The target was a HEAT repeat domain-containing protein from Streptomyces: MDGYQALTALLESAWKELDGCDAGRRDLCLDAIGDVLETGRLTPDDAVRAVERLVTIALSDEGHPVRESALHATCTAATHYELPYGVVEPLAVAADDFEPLLLDYVLGILGATHDLAALPVVERFLRHPHPEVRRVAAEEVKELRWSRESARGEAAR

The starting antibody Fv, numbered sequentially along each chain, was: VH: QVQLVQSGAEVKKPGASVKVSCKASGYTSTNLGISWVRQAPGQGLEWMGWIWSDDGYTSYNQKLQGRVTMTTDTSTSTAYMELRSLRSDDTAVYYCARLQYIGTELKMYWGQGTLVTVSS VL: DIVMTQSPDSLAVSLGERATINCKSSQSLTEDDFDLSYLTWYQQKPGQPPKLLIYWNDIRASGVPDRFSGSGSGTDFTLTISSLQAEDVAVYYCQSDYDDGYTFGQGTKLEIK

This is the structural model for those sequences.
């Protein structure tokens, strides 16, 4: 069995199971998709397609456990793949609609892109009334600013 | 429009407890913090505490910690502040406030206030 | 615990003149990395709940007239009313919202001279 074919079969099996799952088990199916993404072994195109579907689920009317699992899997993908900002941009557009727990994931995903397009979005949340949201926003702003400074050829820190 | 309606005035004896309610009508986004502030007659504002309905995050004024509990009931869009072991210097108007941060704008909604009188 | 101290306790200013209210915190409210100050100003008129005026030191809340402005950094902050109007007679409060310290200053009563 080809190692990549086995990996894509696991991914397709998880998607198929998700389509058939009751609401109470859908978050477990998404966690399995996150496990496949965590391998870092998908092609960029396959990773992007998976993330696009995860982002759609995170923005849906699913319950909080399902949306959280989708965001967690997206965050995992953002740390193991070079995702185009446009793939996660719908999360940035909808950022005001997330409650603090889910918003923390969104901010982490945007920061993990290392794309400067995320910077003005994440910076808005430095003013959020919730202290934990402010802390996460601060971490991600520092990360994005560090990426900018490194790209300009300044000494890495 | 969000409106906050608090429970009515109360008269209590020292040592009793009071639970003030704050109900939102025209409920909006879940990105709300709920703050409680009191004001004794002729005095300034005193922050009592803060609660987020989403994750139950709380922070209380240390001077009141041990006597105050803040809770929410999302099914009724109602926040509660309970102050125990009342003393005469707890006589005050008690306000609830809700914060909403959308985009770049902070909005703040205040309840009408609840007079709690503690007298022997 | 953050202690907030306002000065003066009361102030009388003629209509159209400049009013200045100061607020000092016991520790810095400014996050230098972001040039942000976690300080809020409120206005309260008799028999009414407080009204949000300025948050994060220098951002006017919606519907607040341009004559109100906030300035300062670190431990020293100022509320300025550039041209006092009759409807500005109120008590003004500063409040920290930094590091779980959400304390109010004692208030400054503003009156027409």
């Amino acid at each position: 069995m080809d190692g990549y074919q086995a990996l894509t079969a696991l991914l397709e099996s998880a998607w198929k199971e998700l389509d058939g799952c009751d609401a109470g088990r859908r978050d477990l199916c998404l966690d399995a998709i996150g496990d496949v993404l965590e391998t870092g072994r998908l092609t960029p195109d396959d990773a992007v397609r998976a993330v696009e579907r995860l982002v759609t689920i995170a923005l849906s009317d699913e319950g909080h456990p399902v949306r959280e699992s989708a965001l967690h899997a997206t965050c995992t993908a953002a740390t193991h793949y070079e995702l185009p900002y446009g793939v996660v941009e719908p999360l940035a557009v909808a950022a005001d609609d997330f409650e603090p727990l889910l918003l923390d994931y969104v901010l982490g995903i945007l920061g993990a892109t290392h794309d400067l397009a995320a910077l003005p979005v994440v910076e808005r949340f430095l003013r959020h009334p919730h202290p934990e949201v402010r802390r996460v926003a601060a971490e991600e702003v520092k990360e994005l600013r560090w990426s900018r400074e490194s790209a300009r050829g300044e000494a890495a820190r | 429009q969000v409106q906050l309606v608090q429970s009515g005035a109360e008269v209590k004896k020292p040592g009793a407890s009071v639970k003030v309610s704050c109900k939102a009508s025209g409920y909006t986004s879940t990105n709300l913090g709920i703050s409680w502030v009191r004001q004794a007659p002729g005095q300034g504002l005193e922050w009592m505490g803060w609660i987020w309905s989403d994750d139950g995050y709380t922070s209380y004024n240390q001077k009141l910690q041990g006597r105050v509990t803040m809770t929410t009931d999302t099914s009724t869009s109602t926040a509660y502040m309970e102050l125990r072991s009342l003393r005469s210097d707890d006589t005050a108007v008690y306000y609830c406030a809700r914060l909403q941060y959308i985009g770049t704008e902070l909005k703040m909604y205040w309840g009408q206030g609840t007079l709690v009188t503690v007298s022997s | 615990d953050i202690v907030m101290t306002q000065s003066p306790d009361s102030l009388a200013v003629s209509l159209g003149e400049r009013a200045t209210i100061n607020c000092k915190s016991s520790q810095s409210l400014t996050e230098d990395d972001f040039d942000l100050s976690y300080l809020t100003w409120y206005q309260q008129k008799p028999g009414q709940p407080p009204k949000l005026l300025i948050y994060w030191n220098d951002i006017r809340a919606s519907g607040v007239p341009d004559r109100f402005s906030g300035s300062g950094s670190g431990t020293d902050f100022t509320l300025t009313i550039s041209s006092l109007q009759a409807e500005d007679v109120a008590v003004y409060y500063c409040q920290s919202d930094y590091d779980d310290g959400y304390t109010f200053g004692q208030g400054t009563k503003l009156e027409i001279k």

All structures and effects on binding described here were a prediction model's presumably reasonable guesses, and none was measured.

Round 1 combined heavy I102E+G103D with light F34E. In CDR-H3, heavy Ile102 grazed target Asp96, to which the backbone of heavy Gly103 hydrogen-bonded. Light Phe34, in CDR-L1, lay against a helical patch of target Leu126, Ala138, Val141, Lys142 and Arg145. Predicted affinity decreased sharply from the starting design, which remained the reference. No reliable pose emerged, but the swaps plausibly put negative charge both beside an aspartate and on a partly hydrophobic surface.

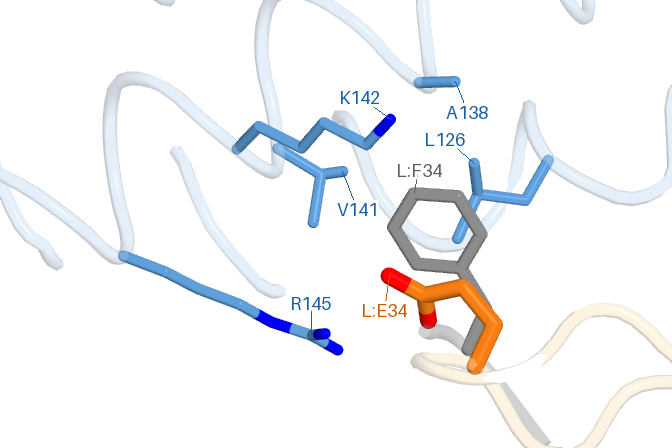
Light F34E laid onto the reference pose, with the old side chain gray, the new one orange, and target Leu126, Ala138, Val141, Lys142 and Arg145 blue. Each close-up shows one of several predicted models, with close polar atoms joined by dashes; the text counts only contacts that most of the models share.

Round 2 tried heavy N31D with light F34H+Y38L. Heavy Asn31, in CDR-H1, hydrogen-bonded to the backbone of target Asp96 and Phe98, while light Phe34 covered the helical patch and light Tyr38 touched target Arg134. The set was predicted to destabilize the complex greatly, and the antibody could not be placed with confidence. Histidine may have been too polar for the patch, and the new aspartate may have repelled target Asp96.

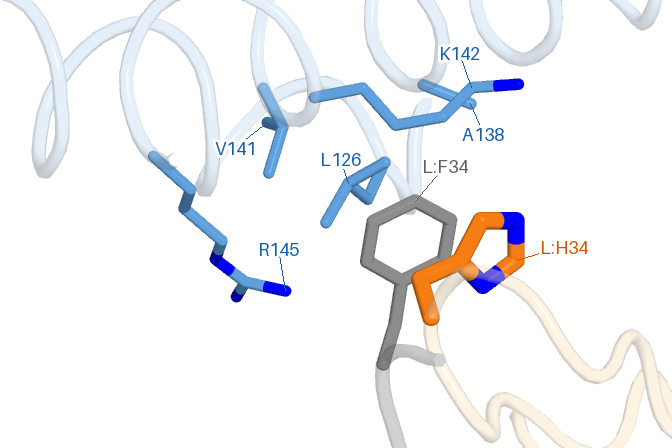
Light F34H with target Leu126, Ala138, Val141, Lys142 and Arg145.

In round 3, heavy D55S+G103L accompanied light F34D. Heavy Asp55, in CDR-H2, hydrogen-bonded to target His130, heavy Gly103 bonded to target Asp96, and light Phe34 occupied its patch. A large decrease in predicted affinity followed. Without a dependable pose, the lost aromatic ring, a lost hydrogen bond and crowding at the former glycine all remained possible causes.

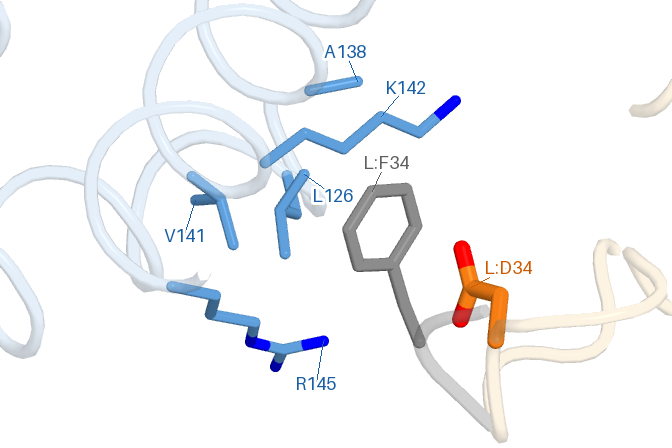
Light F34D laid onto the reference pose, beside target Leu126, Ala138, Val141, Lys142 and Arg145.

Round 4 brought heavy T104E and light T30L+F34Y. Heavy Thr104 rested on target Arg124, light Thr30 had no consistent partner, and light Phe34 sat on the helical patch. Predicted affinity was essentially unchanged, and the reference stayed. Heavy Glu104 still touched target Arg124, without a salt bridge, and light Leu30 found no partner. Light Tyr34 kept the patch contacts except target Lys142 and hydrogen-bonded to the backbone of target Ala138, while heavy Asn31 lost its bond to target Phe98. Keeping the six-membered ring probably preserved the fit.

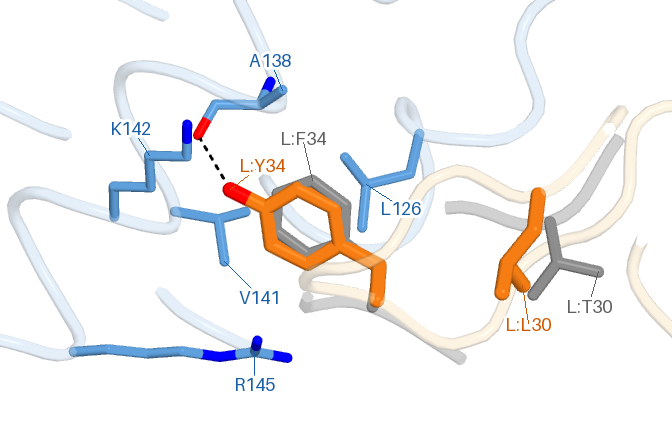
Light T30L+F34Y with target Leu126, Ala138, Val141, Lys142 and Arg145.

The swaps in round 5 were heavy Y57F and light F34L+Y102A. Heavy Tyr57 leaned on target His130 and Pro131, light Phe34 covered its patch, and light Tyr102, in CDR-L3, brushed target Pro131 and Arg134. Together they were predicted to destabilize the complex. The resulting pose was uncertain. Leucine is hydrophobic but lacks a broad, flat face, so shape may have mattered at the patch, although the other swaps could also have contributed.

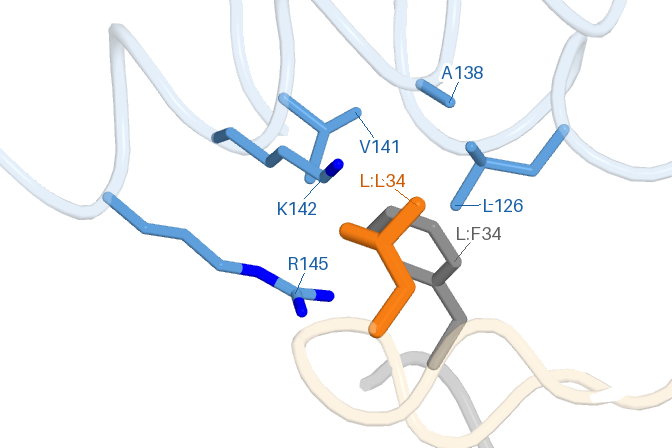
Light F34L with target Leu126, Ala138, Val141, Lys142 and Arg145.

Round 6 joined heavy D54S+Y101H to light F34M at the helical patch. Heavy Asp54 touched target Pro100 and the like-charged Glu99. Heavy Tyr101 hydrogen-bonded to the backbone of target Arg124 and lay along target Arg127, His128 and Pro129. Predicted affinity decreased, and no trustworthy pose was found. Any relief of charge repulsion was perhaps outweighed by histidine's shorter reach or methionine's lack of a ring.

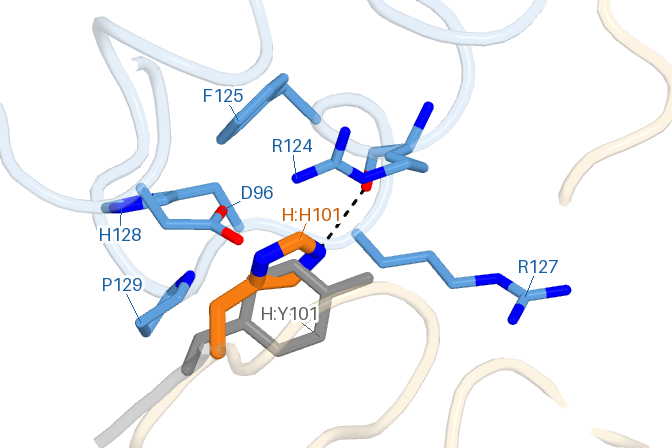
Heavy Y101H with target Asp96, Arg124, Phe125, Arg127, His128 and Pro129.

Round 7 tested heavy W52L+D54L with light Y102E. Heavy Trp52, in CDR-H2, spanned target Pro100, His128, Pro129 and His130. Heavy Asp54 adjoined target Glu99 and Pro100, and light Tyr102 skimmed target Pro131 and Arg134. The combination was predicted to destabilize the complex. Its contacts could not be assigned, but leucine probably could not replace a wide indole against proline and histidine rings.

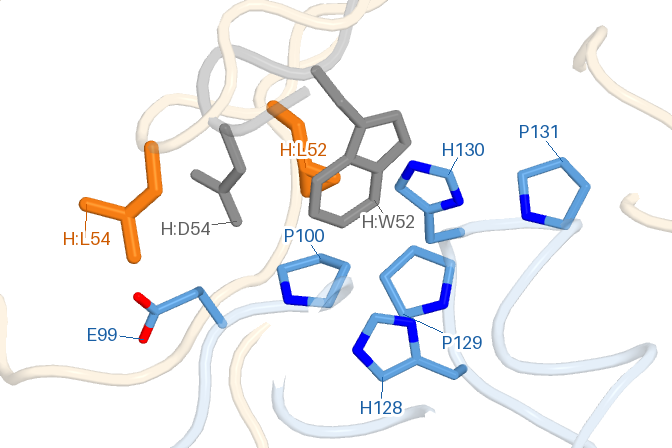
Heavy W52L+D54L with target Glu99, Pro100, His128, Pro129, His130 and Pro131.

Round 8 paired heavy Y101E with light L36F+I59F. Heavy Tyr101 reached from the backbone of target Arg124 to target Pro129, light Leu36 touched target Leu126 and Arg127, and light Ile59, in CDR-L2, met that same arginine. Predicted affinity decreased, leaving the pose unresolved. Glutamate might seem suited to nearby arginines, but the tyrosine's ring and hydrogen bond may have been worth more, or the phenylalanines may have crowded the site.

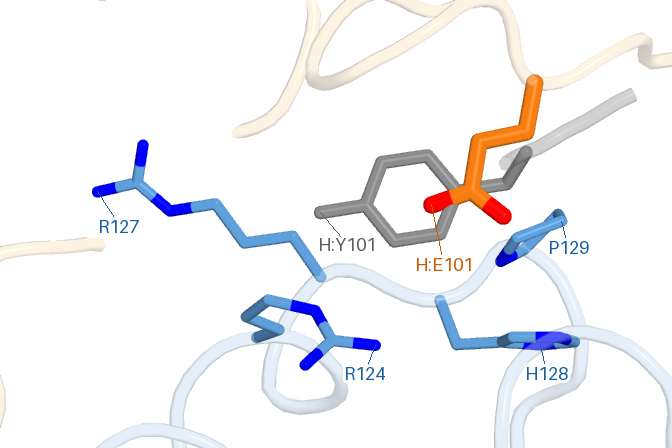
Heavy Y101E with target Arg124, Arg127, His128 and Pro129.

In round 9, heavy G33A+L106Y came with light D33E. Heavy Gly33 had no regular target contact, and heavy Leu106, in CDR-H3, touched target Pro129. Light Asp33 formed a salt bridge with target Lys142 and bonded through its backbone to target Arg145. Predicted affinity increased greatly, and this variant became the reference. Heavy Tyr106 kept the proline contact and added a hydrogen bond to the backbone of target Arg127. Light Glu33 retained the salt bridge and packed against the lysine, but lost the bond to target Arg145. The tyrosine's bond was a plausible source of the gain, and alanine may have stiffened CDR-H1, though no swap was tested alone.

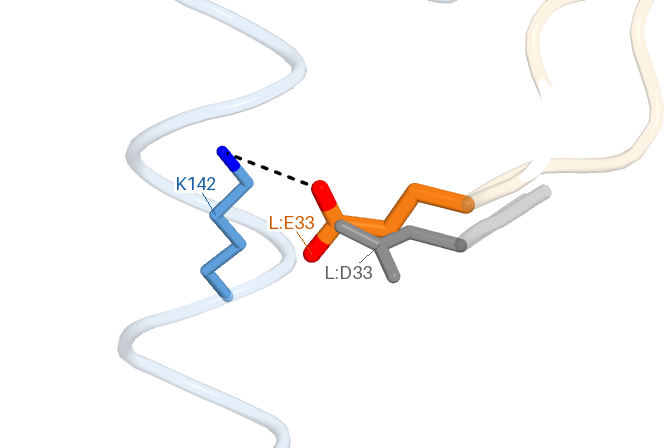
Light D33E with target Lys142.

Round 10 applied light Y38F+D97T+Y102K. In the new reference, light Tyr38 rested on target Arg134, light Asp97 had no persistent contact, and light Tyr102 grazed target Pro131. These swaps were predicted to stabilize the complex and were carried into the reference. Light Phe38 only brushed target Arg134, and light Thr97 and Lys102 had no steady partners. Heavy Tyr101 gained contact with target Phe125, while heavy Tyr57 left target His130 and heavy Gly103 lost a backbone bond to target Arg124. The contacts did not readily explain the gain.

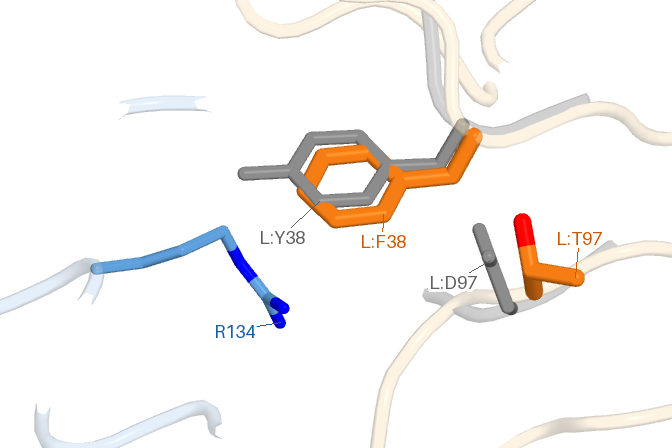
Light Y38F+D97T with target Arg134.

Round 11 combined heavy Y57W with light F34L+L36T. Heavy Tyr57 now touched target Pro131, light Phe34 still covered the helical patch, and light Leu36 met target Arg127. Predicted affinity decreased steeply. The pose shifted, with heavy Trp57 against target His130 and Glu132. Light Thr36 kept its arginine contact, but light Leu34 reached only target Leu126. Heavy Asp54 left target Glu99 and Pro100, and heavy Asp55 lost its bond to target His130. An underfilled patch and extra bulk in CDR-H2 may both have unseated the antibody.

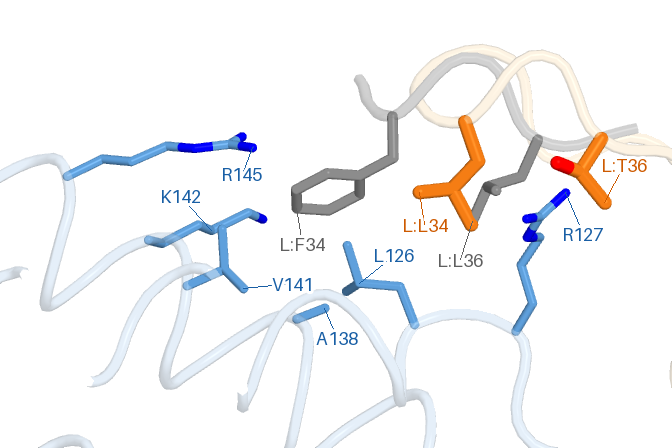
Light F34L+L36T with target Leu126, Arg127, Ala138, Val141, Lys142 and Arg145.

Round 12 tried heavy D55S+T104E with light E33D. Heavy Asp55 touched target Leu101 and hydrogen-bonded to target His130, heavy Thr104 met target Arg124, and light Glu33 paired with target Lys142. The set was predicted to destabilize the complex severely. Heavy Glu104 and light Asp33 preserved their predecessors' contacts, whereas heavy Ser55 lost the hydrogen bond and merely skimmed target Glu99 and Leu101. Heavy Asp54 also slipped off target Pro100. Despite some contacts gained elsewhere, a loosened CDR-H2 seemed the likeliest cause.

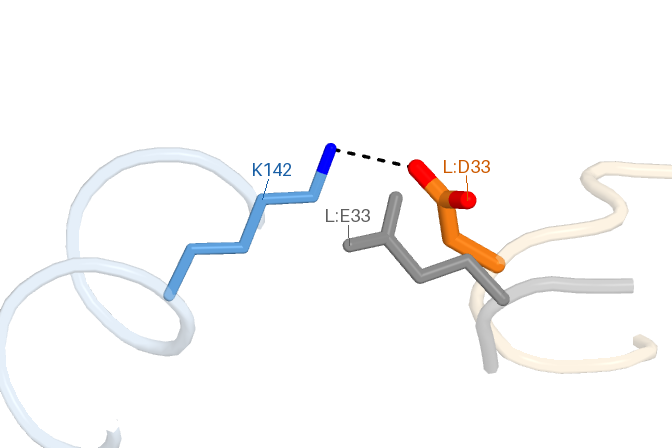
Light E33D with target Lys142.

For round 13, the swaps were heavy W52S+G103H and light F34W. Heavy Trp52 covered target Pro100 and His128 through His130, heavy Gly103 bonded to target Asp96, and light Phe34 filled its patch. There was a large decrease in predicted affinity, with no convincing pose. Serine presumably left a gap, while histidine and tryptophan may have been too large for their positions.

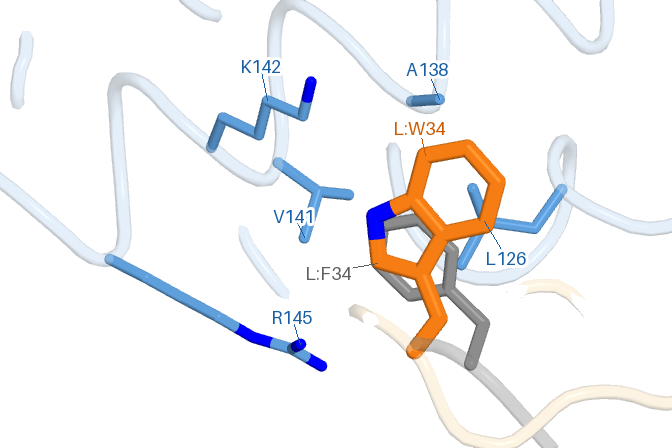
Light F34W with target Leu126, Ala138, Val141, Lys142 and Arg145.

Round 14 tested heavy D54G+D55E+L99I. Heavy Asp54 lay along target Glu99, Pro100 and Leu101, hydrogen-bonding to the leucine's backbone. Heavy Asp55 touched target Leu101 and bonded to target His130, and heavy Leu99 rested on target Pro129. Predicted affinity decreased. Heavy Ile99 kept the proline contact, but heavy Gly54 had no lasting partner and heavy Glu55 made only glancing contacts. New contacts from heavy Asn31, Trp50 and Tyr57 did not compensate. The short aspartates probably fitted this surface well, despite the nearby negative charge.

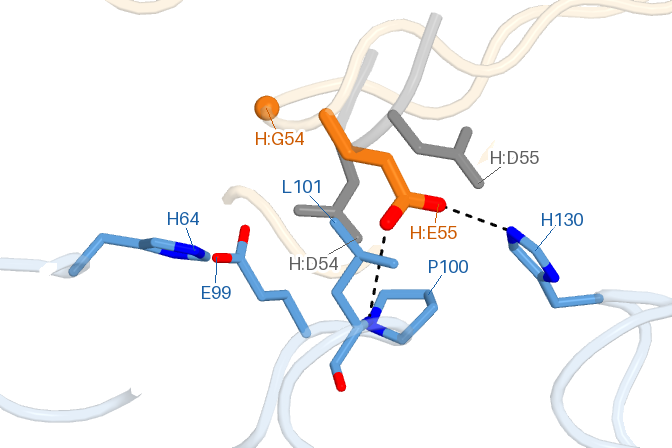
Heavy D54G+D55E with target His64, Glu99, Pro100, Leu101 and His130.

Round 15 brought heavy L32M and light E33D+W56D. Heavy Leu32 touched target Pro100, and light Glu33 paired with target Lys142. Light Trp56, in CDR-L2, lay against target Arg127 and Arg134 and hydrogen-bonded to the former's backbone. The swaps were predicted to destabilize the complex strongly. Light Asp56 gained a salt bridge with target Arg127 but lost the backbone bond and the contact with target Arg134. Heavy Met32 disengaged, while light Asp33 kept its salt bridge. The new charge pair was probably a poor trade for the indole, though the other swaps may have added to the loss.

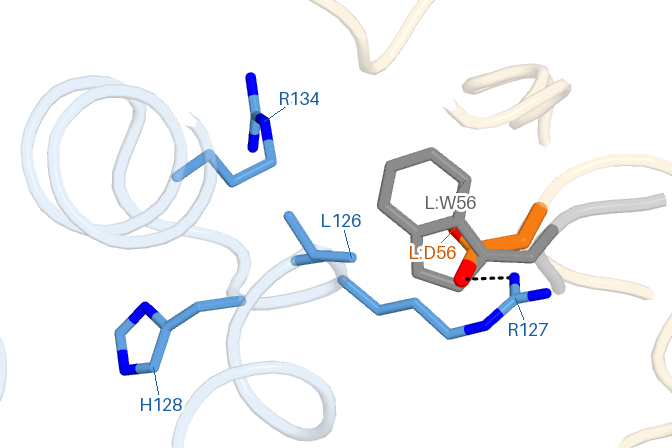
Light W56D with target Leu126, Arg127, His128 and Arg134.

The best design was the reference from round 10, carrying heavy G33A+L106Y and light D33E+Y38F+D97T+Y102K. Its predicted affinity had increased greatly over the start, and its interface was modelled with moderate confidence.

Its sequence was: VH: QVQLVQSGAEVKKPGASVKVSCKASGYTSTNLAISWVRQAPGQGLEWMGWIWSDDGYTSYNQKLQGRVTMTTDTSTSTAYMELRSLRSDDTAVYYCARLQYIGTEYKMYWGQGTLVTVSS VL: DIVMTQSPDSLAVSLGERATINCKSSQSLTEDEFDLSFLTWYQQKPGQPPKLLIYWNDIRASGVPDRFSGSGSGTDFTLTISSLQAEDVAVYYCQSTYDDGKTFGQGTKLEIK

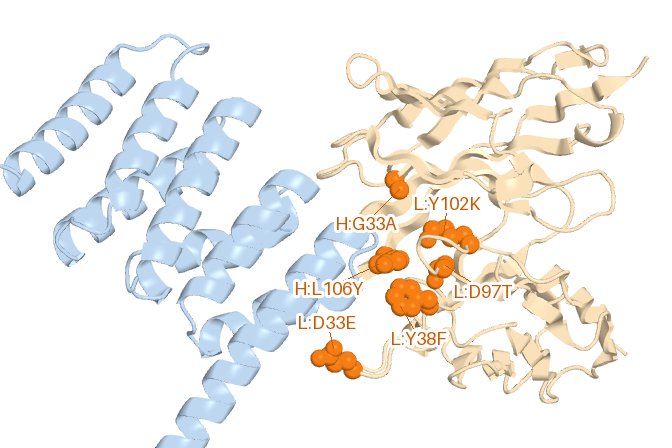
The whole final complex, with the target pale blue, the antibody pale orange and side chains that differ from the start as orange spheres.

Overall, the predictions favored aromatic side chains around the target stretch from Arg124 to Arg134: heavy Trp52, Tyr101 and Tyr106 and light Trp56, with the tyrosines and light Trp56 also hydrogen-bonding to the target's backbone. At light position 34, the helical patch suited phenylalanine and appeared to tolerate tyrosine. The preferred polar contacts came from aspartates at heavy positions 54 and 55, beside target Leu101 and His130, and from an acid at light position 33, glutamate in the best design, opposite target Lys142. The predictions disfavored sets that traded the central aromatic rings for smaller or charged side chains, enlarged heavy Gly103, or replaced those aspartates. Because swaps always came in groups, each preference remained an inference from the modelled contacts and recurring outcomes.